# Mutating a minibinder against the IS66 accessory protein TnpB

The target is the IS66 family insertion sequence element accessory protein TnpB, from the Bacteroidota/Chlorobiota group.

Target sequence: MIGFNSQQKYYLHVEPVDMRKGLHSLCGVVRNELESEPTDGNVYIFFSRSYQTVKMLVWDKDGFVVYGKWLARGRFEKITSAIAEKKYELTYHYLIMLLSGVSLIGVKQRPRYKLN

Starting binder: GFEELKKQFVKALVEALKNGRSVEEISELIDFFGAIFLDQFGLPLDFISLTKEQIKELLKAAKEFKEKGLDDETISLELKKIIEKFIPNLKLN

A model of the two together, with the target as the first chain:
């Protein structure tokens, strides 16, 4: 996947989020719920309640990129190991399973999106 | 761009309907794309919205088309027509 590498950390927001949340709302979640800075270069991952869609937020040198993916069949694997924590580090292997052809959609003054 | 995003949404919605996703799952898919329309194009979150009843009607239509033996391409085209009726913002003018 373009923009992702082994030097970044990948953090799951453990609770599913409302997919109506866009860039600004997700940045707020990272700051307020994960007590983290959304511009720190790490990847923040958010699942829908049904686990059929995922968003990934990352600061790339000149702005935010949001990667989005949805599954035509099945669901993403639910992670339950961090029950007491709001933030859980994912393995790179799990993230590879999420990666498939994604179109980058964006303009300079708006967040960039990559979709399936 | 904007037209491509509309096409991607319609394709995603048609596939979800054909796969028999729940009302809640389809609502989440709509919300997922709605946020993209807002973030990329400044459009309101309800730019692409369906009521729960409209989602149920689409799911029923998809099931009925399959039970009648329509082929996959025909089902997709018929669903697309109903979707564009329910969400006029998706129509090409």
């Amino acid at each position: 996947m373009i923009g992702f590498n082994s030097q970044q950390k990948y953090y799951l927001h453990v609770e599913p989020v409302d997919m109506r949340k866009g860039l600004h709302s997700l940045c707020g979640v990272v700051r307020n719920e994960l007590e983290s800075e959304p511009t720190d270069g790490n990847v923040y991952i958010f699942f829908s309640r049904s686990y059929q869609t995922v968003k990934m937020l990352v600061w790339d040198k000149d702005g935010f990129v949001v990667y989005g993916k949805w599954l035509a069949r099945g669901r993403f694997e639910k992670i339950t190991s961090a029950i007491a924590e709001k933030k859980y580090e994912l393995t790179y292997h799990y993230l590879i399973m999420l990666l498939s052809g994604v179109s980058l959609i964006g303009v300079k003054q708006r967040p960039r999106y990559k979709l399936n | 761009g904007f037209e491509e995003l509309k096409k991607q949404f319609v394709k995603a919605l048609v596939e979800a309907l054909k796969n028999g996703r729940s009302v809640e799952e389809i609502s989440e898919l709509i919300d997922f794309f709605g946020a993209i329309f807002l973030d990329q194009f400044g459009l309101p979150l309800d730019f692409i919205s369906l009521t729960k009843e409209q989602i149920k009607e689409l799911l029923k239509a998809a099931k009925e088309f399959k039970e009648k033996g329509l082929d996959d391409e025909t089902i997709s085209l018929e669903l697309k027509k109903i979707i564009e009726k329910f969400i006029p913002n998706l129509k090409l003018n």

All structures here were computer-generated, and the effects on binding were predicted from them rather than measured.

## Trial 1: D31V/F32W

D31V/F32W ranked far worse than the starting design, and the model could not place the variant reliably. In the binder's second helix, Asp31 had rested against the target's Met19 and Arg20, while Phe32 sat among target residues including Met19, Thr53, Lys55 and Gly68. Tryptophan may have been too bulky there, although valine could also have been responsible.

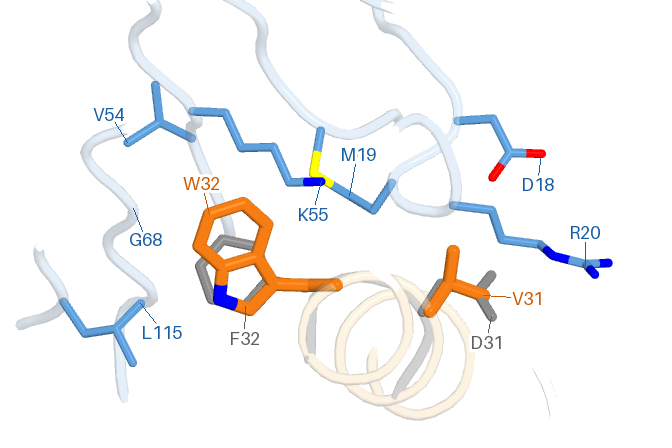
F32W and D31V laid onto the earlier pose near the target's Met19, Arg20 and Lys55, with old side chains gray, new ones orange and target residues blue. The close-ups each come from a single predicted structure, whose polar contacts are dashed; a bond that most other predictions lack is treated as absent in the text.

## Trial 2: Q40V

Q40V gave a predicted loss. The binder's Gln40, in helix 2, had hydrogen-bonded to the backbone of the target's Pro111 and leaned on Tyr113. Valine kept neither contact, and its branched side chain is also a poor helix former.

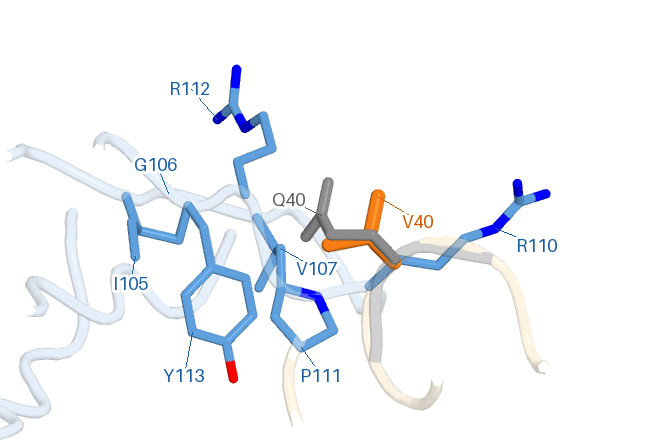
Q40V with the target's Val107, Pro111 and Tyr113.

## Trial 3: D39E

With D39E, the modelled interaction got weaker. Like aspartate, glutamate at this helix 2 position touched the target's Gly22 and hydrogen-bonded to the Leu23 backbone, but it lost the contacts with Pro111 and Tyr113. With the charge unchanged, the extra length was probably the problem.

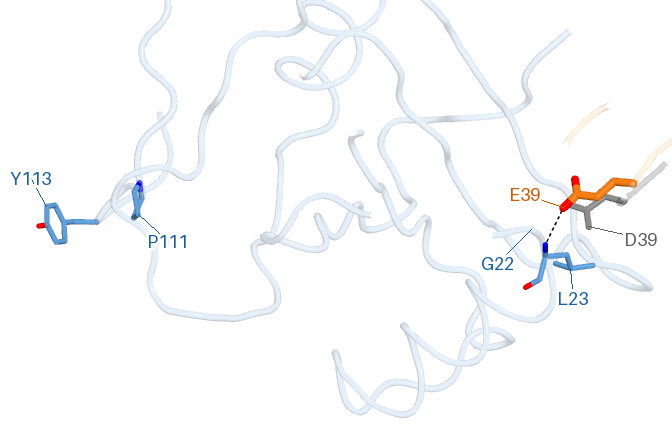
D39E among the target's Gly22, Leu23, Pro111 and Tyr113.

## Trial 4: E28K

E28K underperformed badly in silico, leaving no trustworthy binding mode. The binder's Glu28, in helix 2, had hydrogen-bonded to the target's Ser48 and Ser50 and to the backbone of Arg49 and Ser50. A carboxylate suits such a loop of hydrogen-bond donors, whereas lysine cannot accept those bonds and would bring positive charge near Arg49.

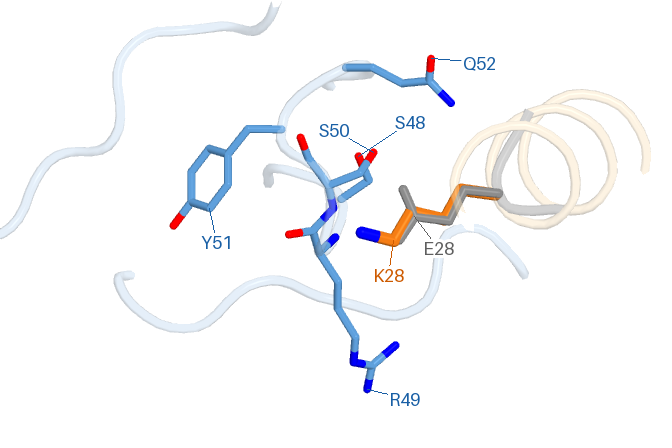
E28K laid onto the earlier pose beside the target's Ser48, Arg49 and Ser50.

## Trial 5: Q40A

Q40A ranked about level with the starting design, which remained the current lead. Alanine gave up the target's Pro111 and Tyr113 just as valine had, so those contacts seemed dispensable. Valine's penalty more likely came from its shape or low helix propensity.

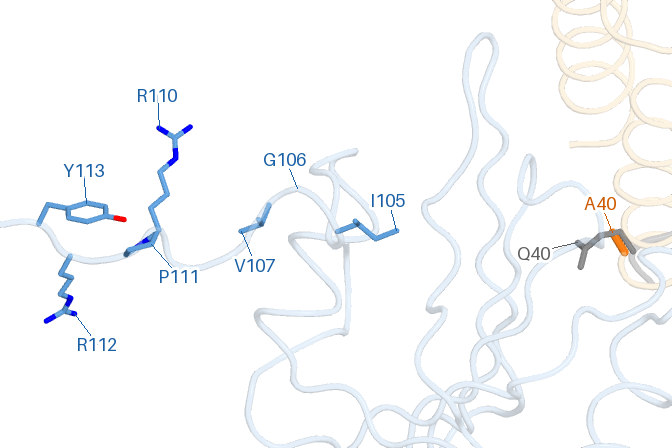
Q40A with the target's Val107, Pro111 and Tyr113.

## Trial 6: A16S/L38E

A16S/L38E produced a predicted gain and became the current lead. Binder position 16, in helix 1, had no lasting contact with the target before or after. In helix 2, Leu38 had only grazed the target's Arg110, and glutamate stayed clear of the interface. The contacts did not explain the gain, and neither mutation could be credited alone.

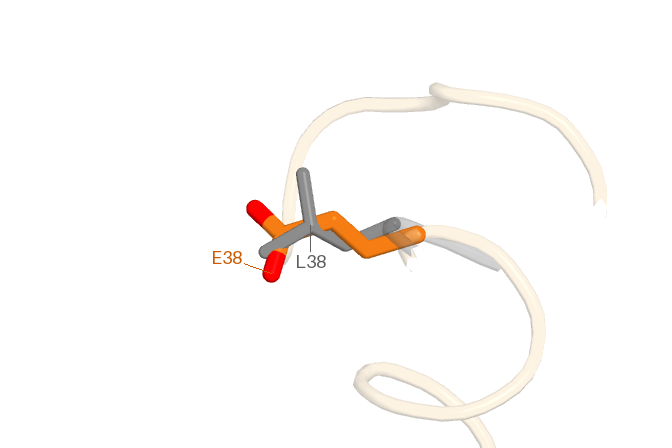
L38E, with no target residue close enough to be drawn.

## Trial 7: F33N

F33N was predicted to destabilize the complex severely. The ring of the binder's Phe33, in helix 2, had lain against the target's Trp70, which asparagine hardly reached. A small polar amide probably left that broad indole surface poorly covered.

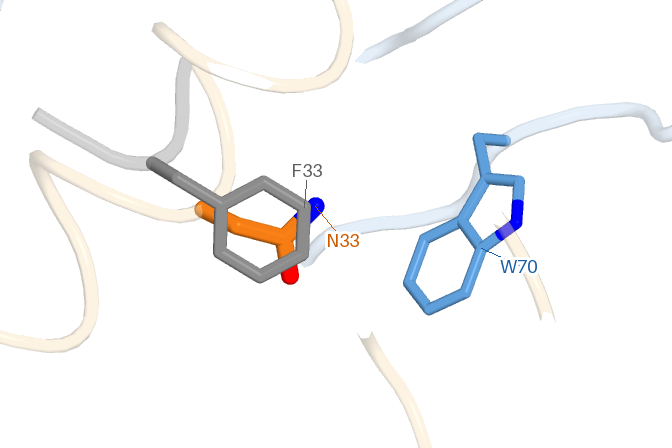
F33N beside the target's Trp70.

## Trial 8: R21Q/E25A/F32H

R21Q/E25A/F32H ranked far below the current lead, and its placement was uncertain. The binder's Arg21, in the loop before helix 2, had hydrogen-bonded to the target's Gln52 and to the backbone of Leu71 and Gly74. Glu25, in helix 2, had formed a salt bridge with the target's Arg75, which alanine cannot do. Histidine also made the binder's well-surrounded position 32 more polar, so any of these mutations could have mattered.

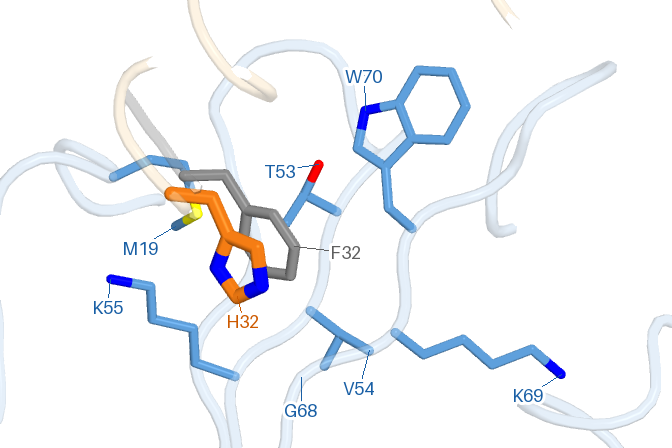
F32H among the target's Met19, Thr53, Lys55 and Trp70.

## Trial 9: A35G/D39E/K68N

A35G/D39E/K68N brought a large predicted loss. The binder's Ala35, in helix 2, had sat against the target's Arg20, while glycine only brushed Met19, Arg20 and Lys55. Glu39 retained the contacts with the target's Gly22 and Leu23, and binder position 68, in helix 3, stayed off the interface. Glycine may have loosened the helix, adding to the cost D39E had shown alone.

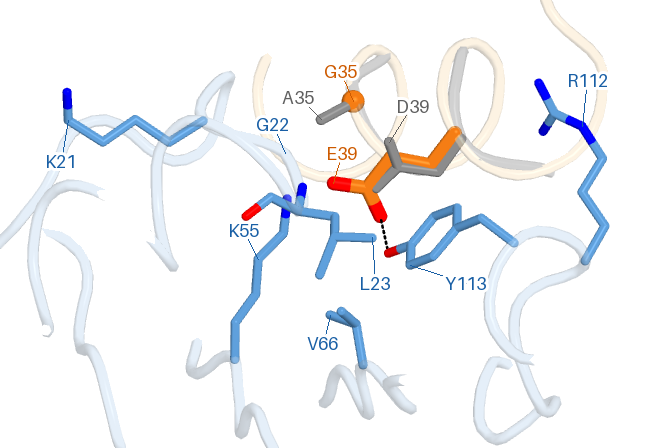
D39E and A35G near the target's Gly22, Leu23 and Lys55, with the old binder laid onto the new pose.

## Trial 10: A12M/D31Q/F32I

The modelled interaction got much weaker with A12M/D31Q/F32I, and no dependable arrangement emerged. The binder's Ala12, in helix 1, had touched the target's Trp70, where methionine might not have had room. Glutamine removed the charge beside the target's Asp18 and Arg20, and isoleucine replaced the flat ring of the binder's Phe32. Their effects could not be separated.

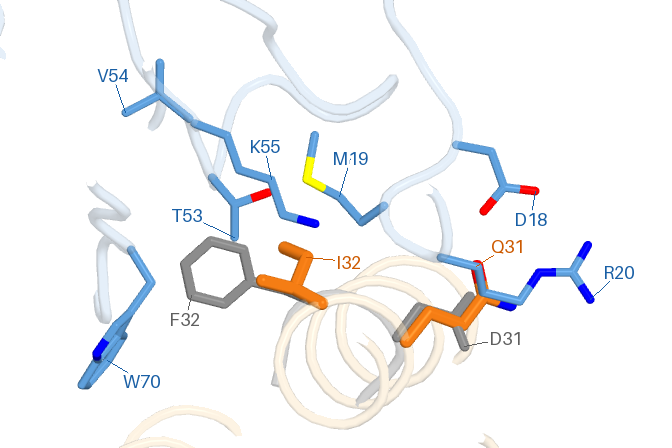
F32I and D31Q laid onto the earlier pose near the target's Met19, Arg20, Lys55 and Trp70.

## Trial 11: N19E

N19E made essentially no predicted difference and was not kept. The binder's Asn19, in helix 1, had hydrogen-bonded to the backbone of the target's Ala72. Glutamate lost that bond but still lay against Arg73, suggesting that the bond contributed little or that the nearby positive charge compensated.

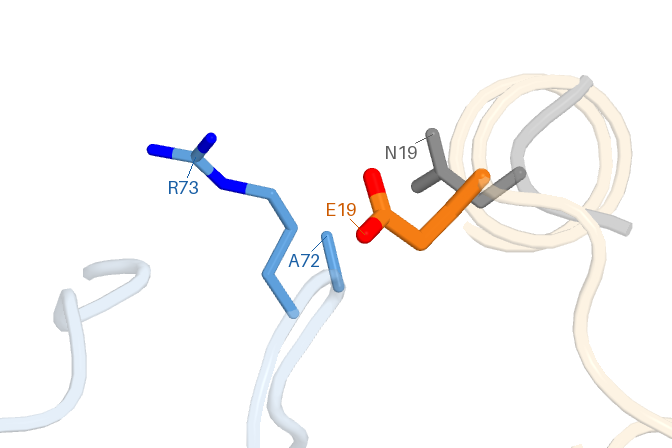
N19E beside the target's Ala72 and Arg73.

## Trial 12: D39Y

D39Y ranked far worse. Tyrosine rested on the target's Leu23 but lost the hydrogen bond to its backbone and the contact with Gly22. Together with D39E, this suggested that the site favored a short hydrogen-bond acceptor.

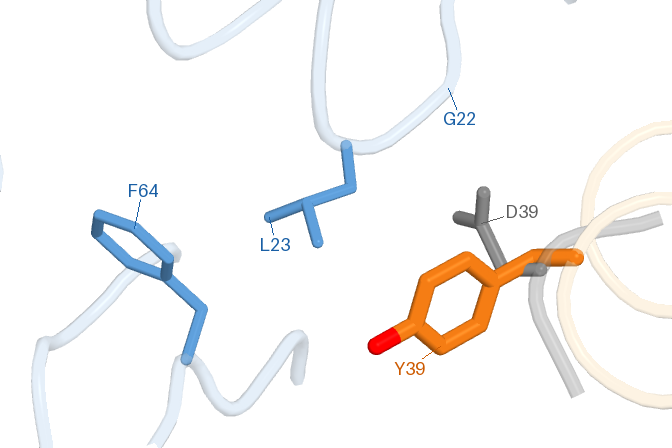
D39Y with the target's Gly22, Leu23 and Phe64.

## Trial 13: R21K/D31Y

R21K/D31Y was predicted to destabilize the complex greatly, and the model found no convincing fit. Lysine preserved the charge of the binder's Arg21 but not its flat guanidinium group, which can donate hydrogen bonds in several directions. Tyrosine may also have crowded the target's Met19 and Arg20.

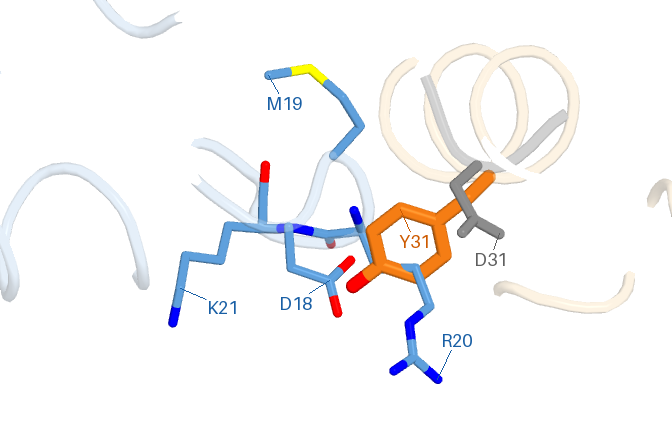
D31Y laid onto the earlier pose near the target's Asp18, Met19 and Arg20.

## Trial 14: R21K/L45Y

R21K/L45Y underperformed by a wide margin in silico. The binder's Lys21 still hydrogen-bonded to the target's Gln52 and the Leu71 and Gly74 backbone, but it lay against Ala72 instead of Gln52 and Arg73. Tyr45, in a binder loop, met the target's Arg20 more fully than leucine had. Arginine's shape may have mattered beyond its hydrogen bonds, though tyrosine could not be excluded as the cause.

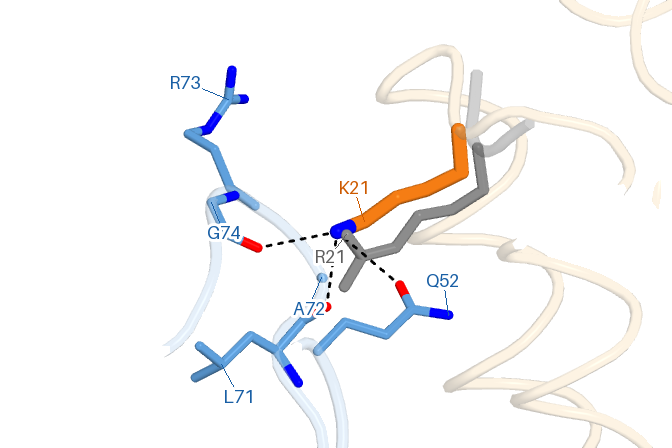
R21K among the target's Gln52, Leu71, Ala72, Arg73 and Gly74.

## Trial 15: R21L/E25D/L45F

The predicted loss from R21L/E25D/L45F was large. The binder's Leu21 made none of arginine's hydrogen bonds and only skimmed the target's Gln52 and Ala72. Asp25 kept the salt bridge to the target's Arg75, and Phe45 leaned on its Arg20. The binder's Phe32 also lost touch with the target's Lys69, but the missing bonds at position 21 seemed the likeliest cause.

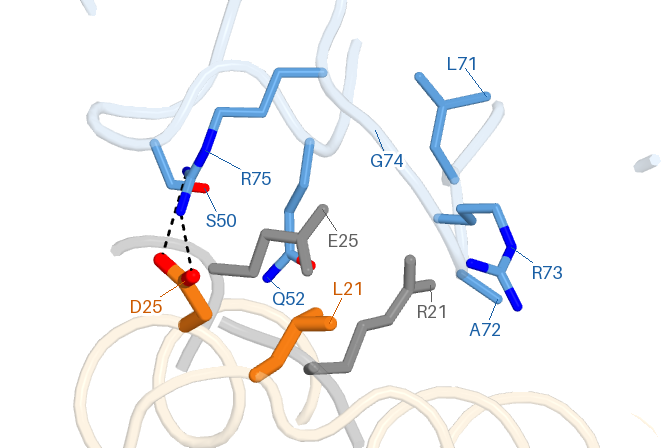
R21L and E25D near the target's Gln52, Ala72, Gly74 and Arg75.

## Trial 16: A35S

A35S outperformed the current lead in silico and replaced it. Serine kept alanine's contact with the target's Arg20 and added hydrogen bonds to Lys55 and the Met19 backbone. Its hydroxyl apparently satisfied nearby polar groups while adding very little bulk to helix 2.

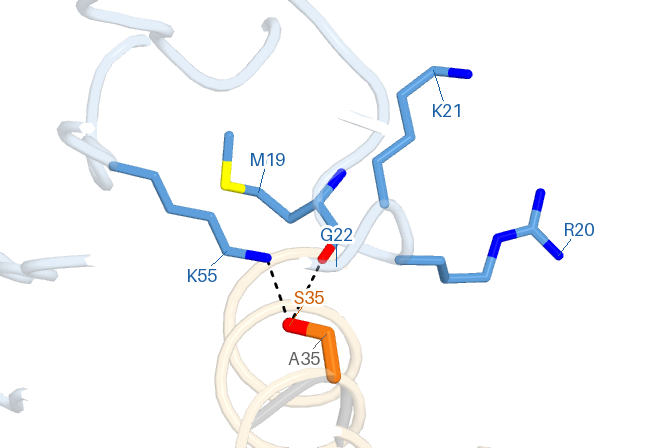
A35S near the target's Met19, Arg20 and Lys55, with the old binder laid onto the new pose.

## Trial 17: Q8E

Q8E left the ranking about the same, so the current lead stayed. The binder's Gln8, in helix 1, had marginal contact with the target's Ile105, while glutamate hydrogen-bonded to Trp70. The new bond may only have repaid the cost of drawing a charged group away from water.

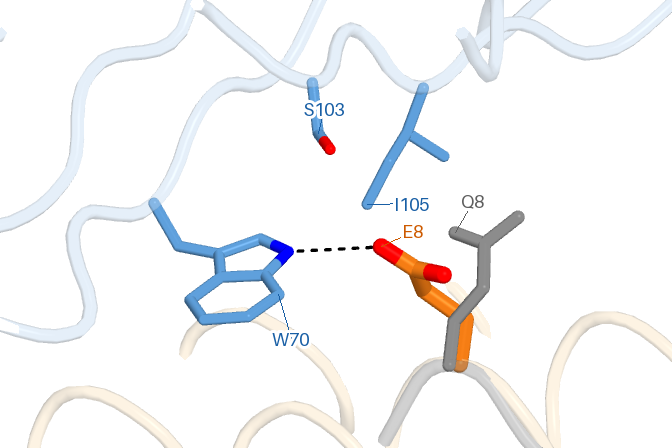
Q8E with the target's Trp70, Ser103 and Ile105.

## Trial 18: I36F/L59I/D71S

I36F/L59I/D71S was predicted to stabilize the complex and became the current lead. In helix 2, the binder's Phe36 retained isoleucine's contacts with the target's Ile105 and Val107 and also reached Val66 and Gly68. Binder positions 59, in helix 3, and 71, in a loop, remained away from the target, while the binder's Asn19 settled against the target's Ala72. Fuller coverage of the nonpolar strand surface was a plausible explanation, but I36F was never tested alone.

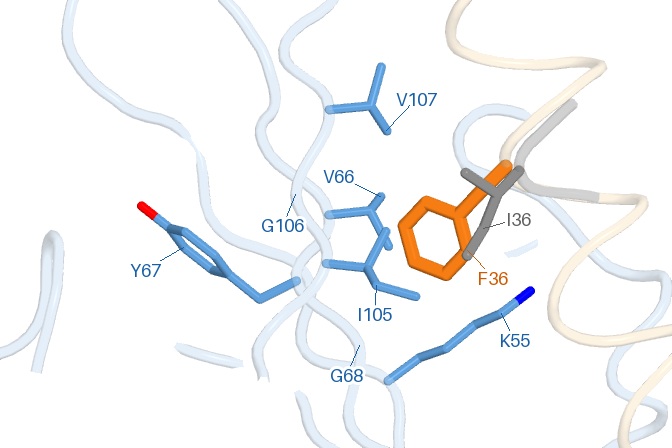
I36F among the target's Val66, Gly68, Ile105 and Val107.

## Trial 19: R21Q/D31E

R21Q/D31E made the modelled interaction far weaker. The binder's Gln21 kept hydrogen bonds to the target's Gln52 and the Leu71 and Ala72 backbone, but lost the Gly74 bond and the close fit against Gln52 and Arg73. Glu31 reproduced aspartate's contacts, including its like-charge proximity to the target's Asp18. The binder's Asn19 gained a hydrogen bond to the target's Arg73, and Glu28 a contact with Arg49, but these apparently could not compensate. Losing arginine was the more likely cause.

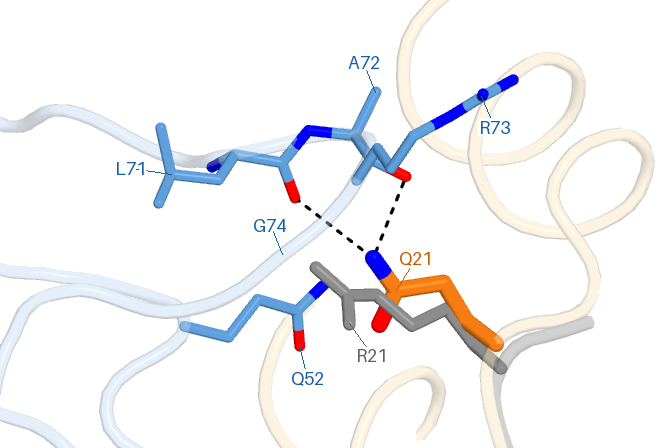
R21Q among the target's Gln52, Leu71, Ala72, Arg73 and Gly74.

## The final design

The best design came from trial 18 and carried A16S/A35S/I36F/L38E/L59I/D71S. It ranked far better than the start, and its interface was predicted with confidence.

Final binder: GFEELKKQFVKALVESLKNGRSVEEISELIDFFGSFFEDQFGLPLDFISLTKEQIKELIKAAKEFKEKGLSDETISLELKKIIEKFIPNLKLN

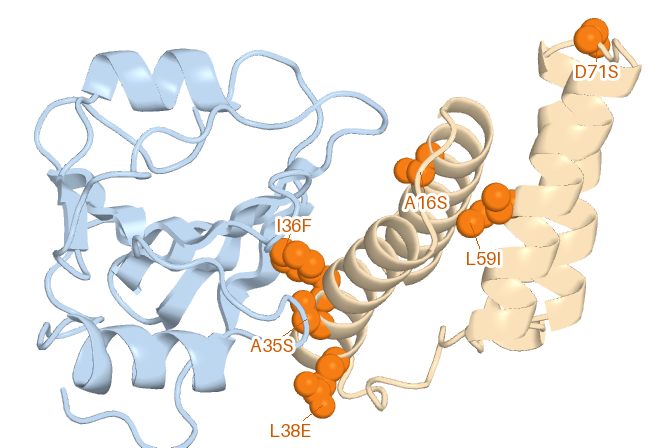
The whole final complex, with the target pale blue, the binder pale orange and the side chains that differ from the start shown as orange spheres.

## What this target wants from a binder

The predictions favor a nonpolar, aromatic center on binder helix 2. Phe33 covered the target's Trp70, flanked by the binder's Ala12 and Leu29. Phe32 sat between the target's Met19, Lys55 and Trp70, and Phe36 spanned its Val66, Gly68, Ile105 and Val107. Only Phe33 was tested alone, so its case is the firmest.

Around that center, they favor polar side chains of the right length: Glu28 for the target's Ser48 and Ser50, Ser35 for its Lys55 and Met19 backbone, and Asp39 for its Leu23 backbone. The binder's Arg21 is worth keeping for the target's Gln52 and the loop from Leu71 to Gly74, along with an acid at binder position 25 facing the target's Arg75. Every variant lacking Arg21, Asp31 or Phe32 ranked far worse, though each carried other mutations too.

On the binder, the predictions argue against lysine at 28, a small polar residue at 33, longer side chains at 39, valine at 40 and possibly glycine at 35. Glutamate at 8 or 19 and alanine at 40 were tolerated without a predicted gain.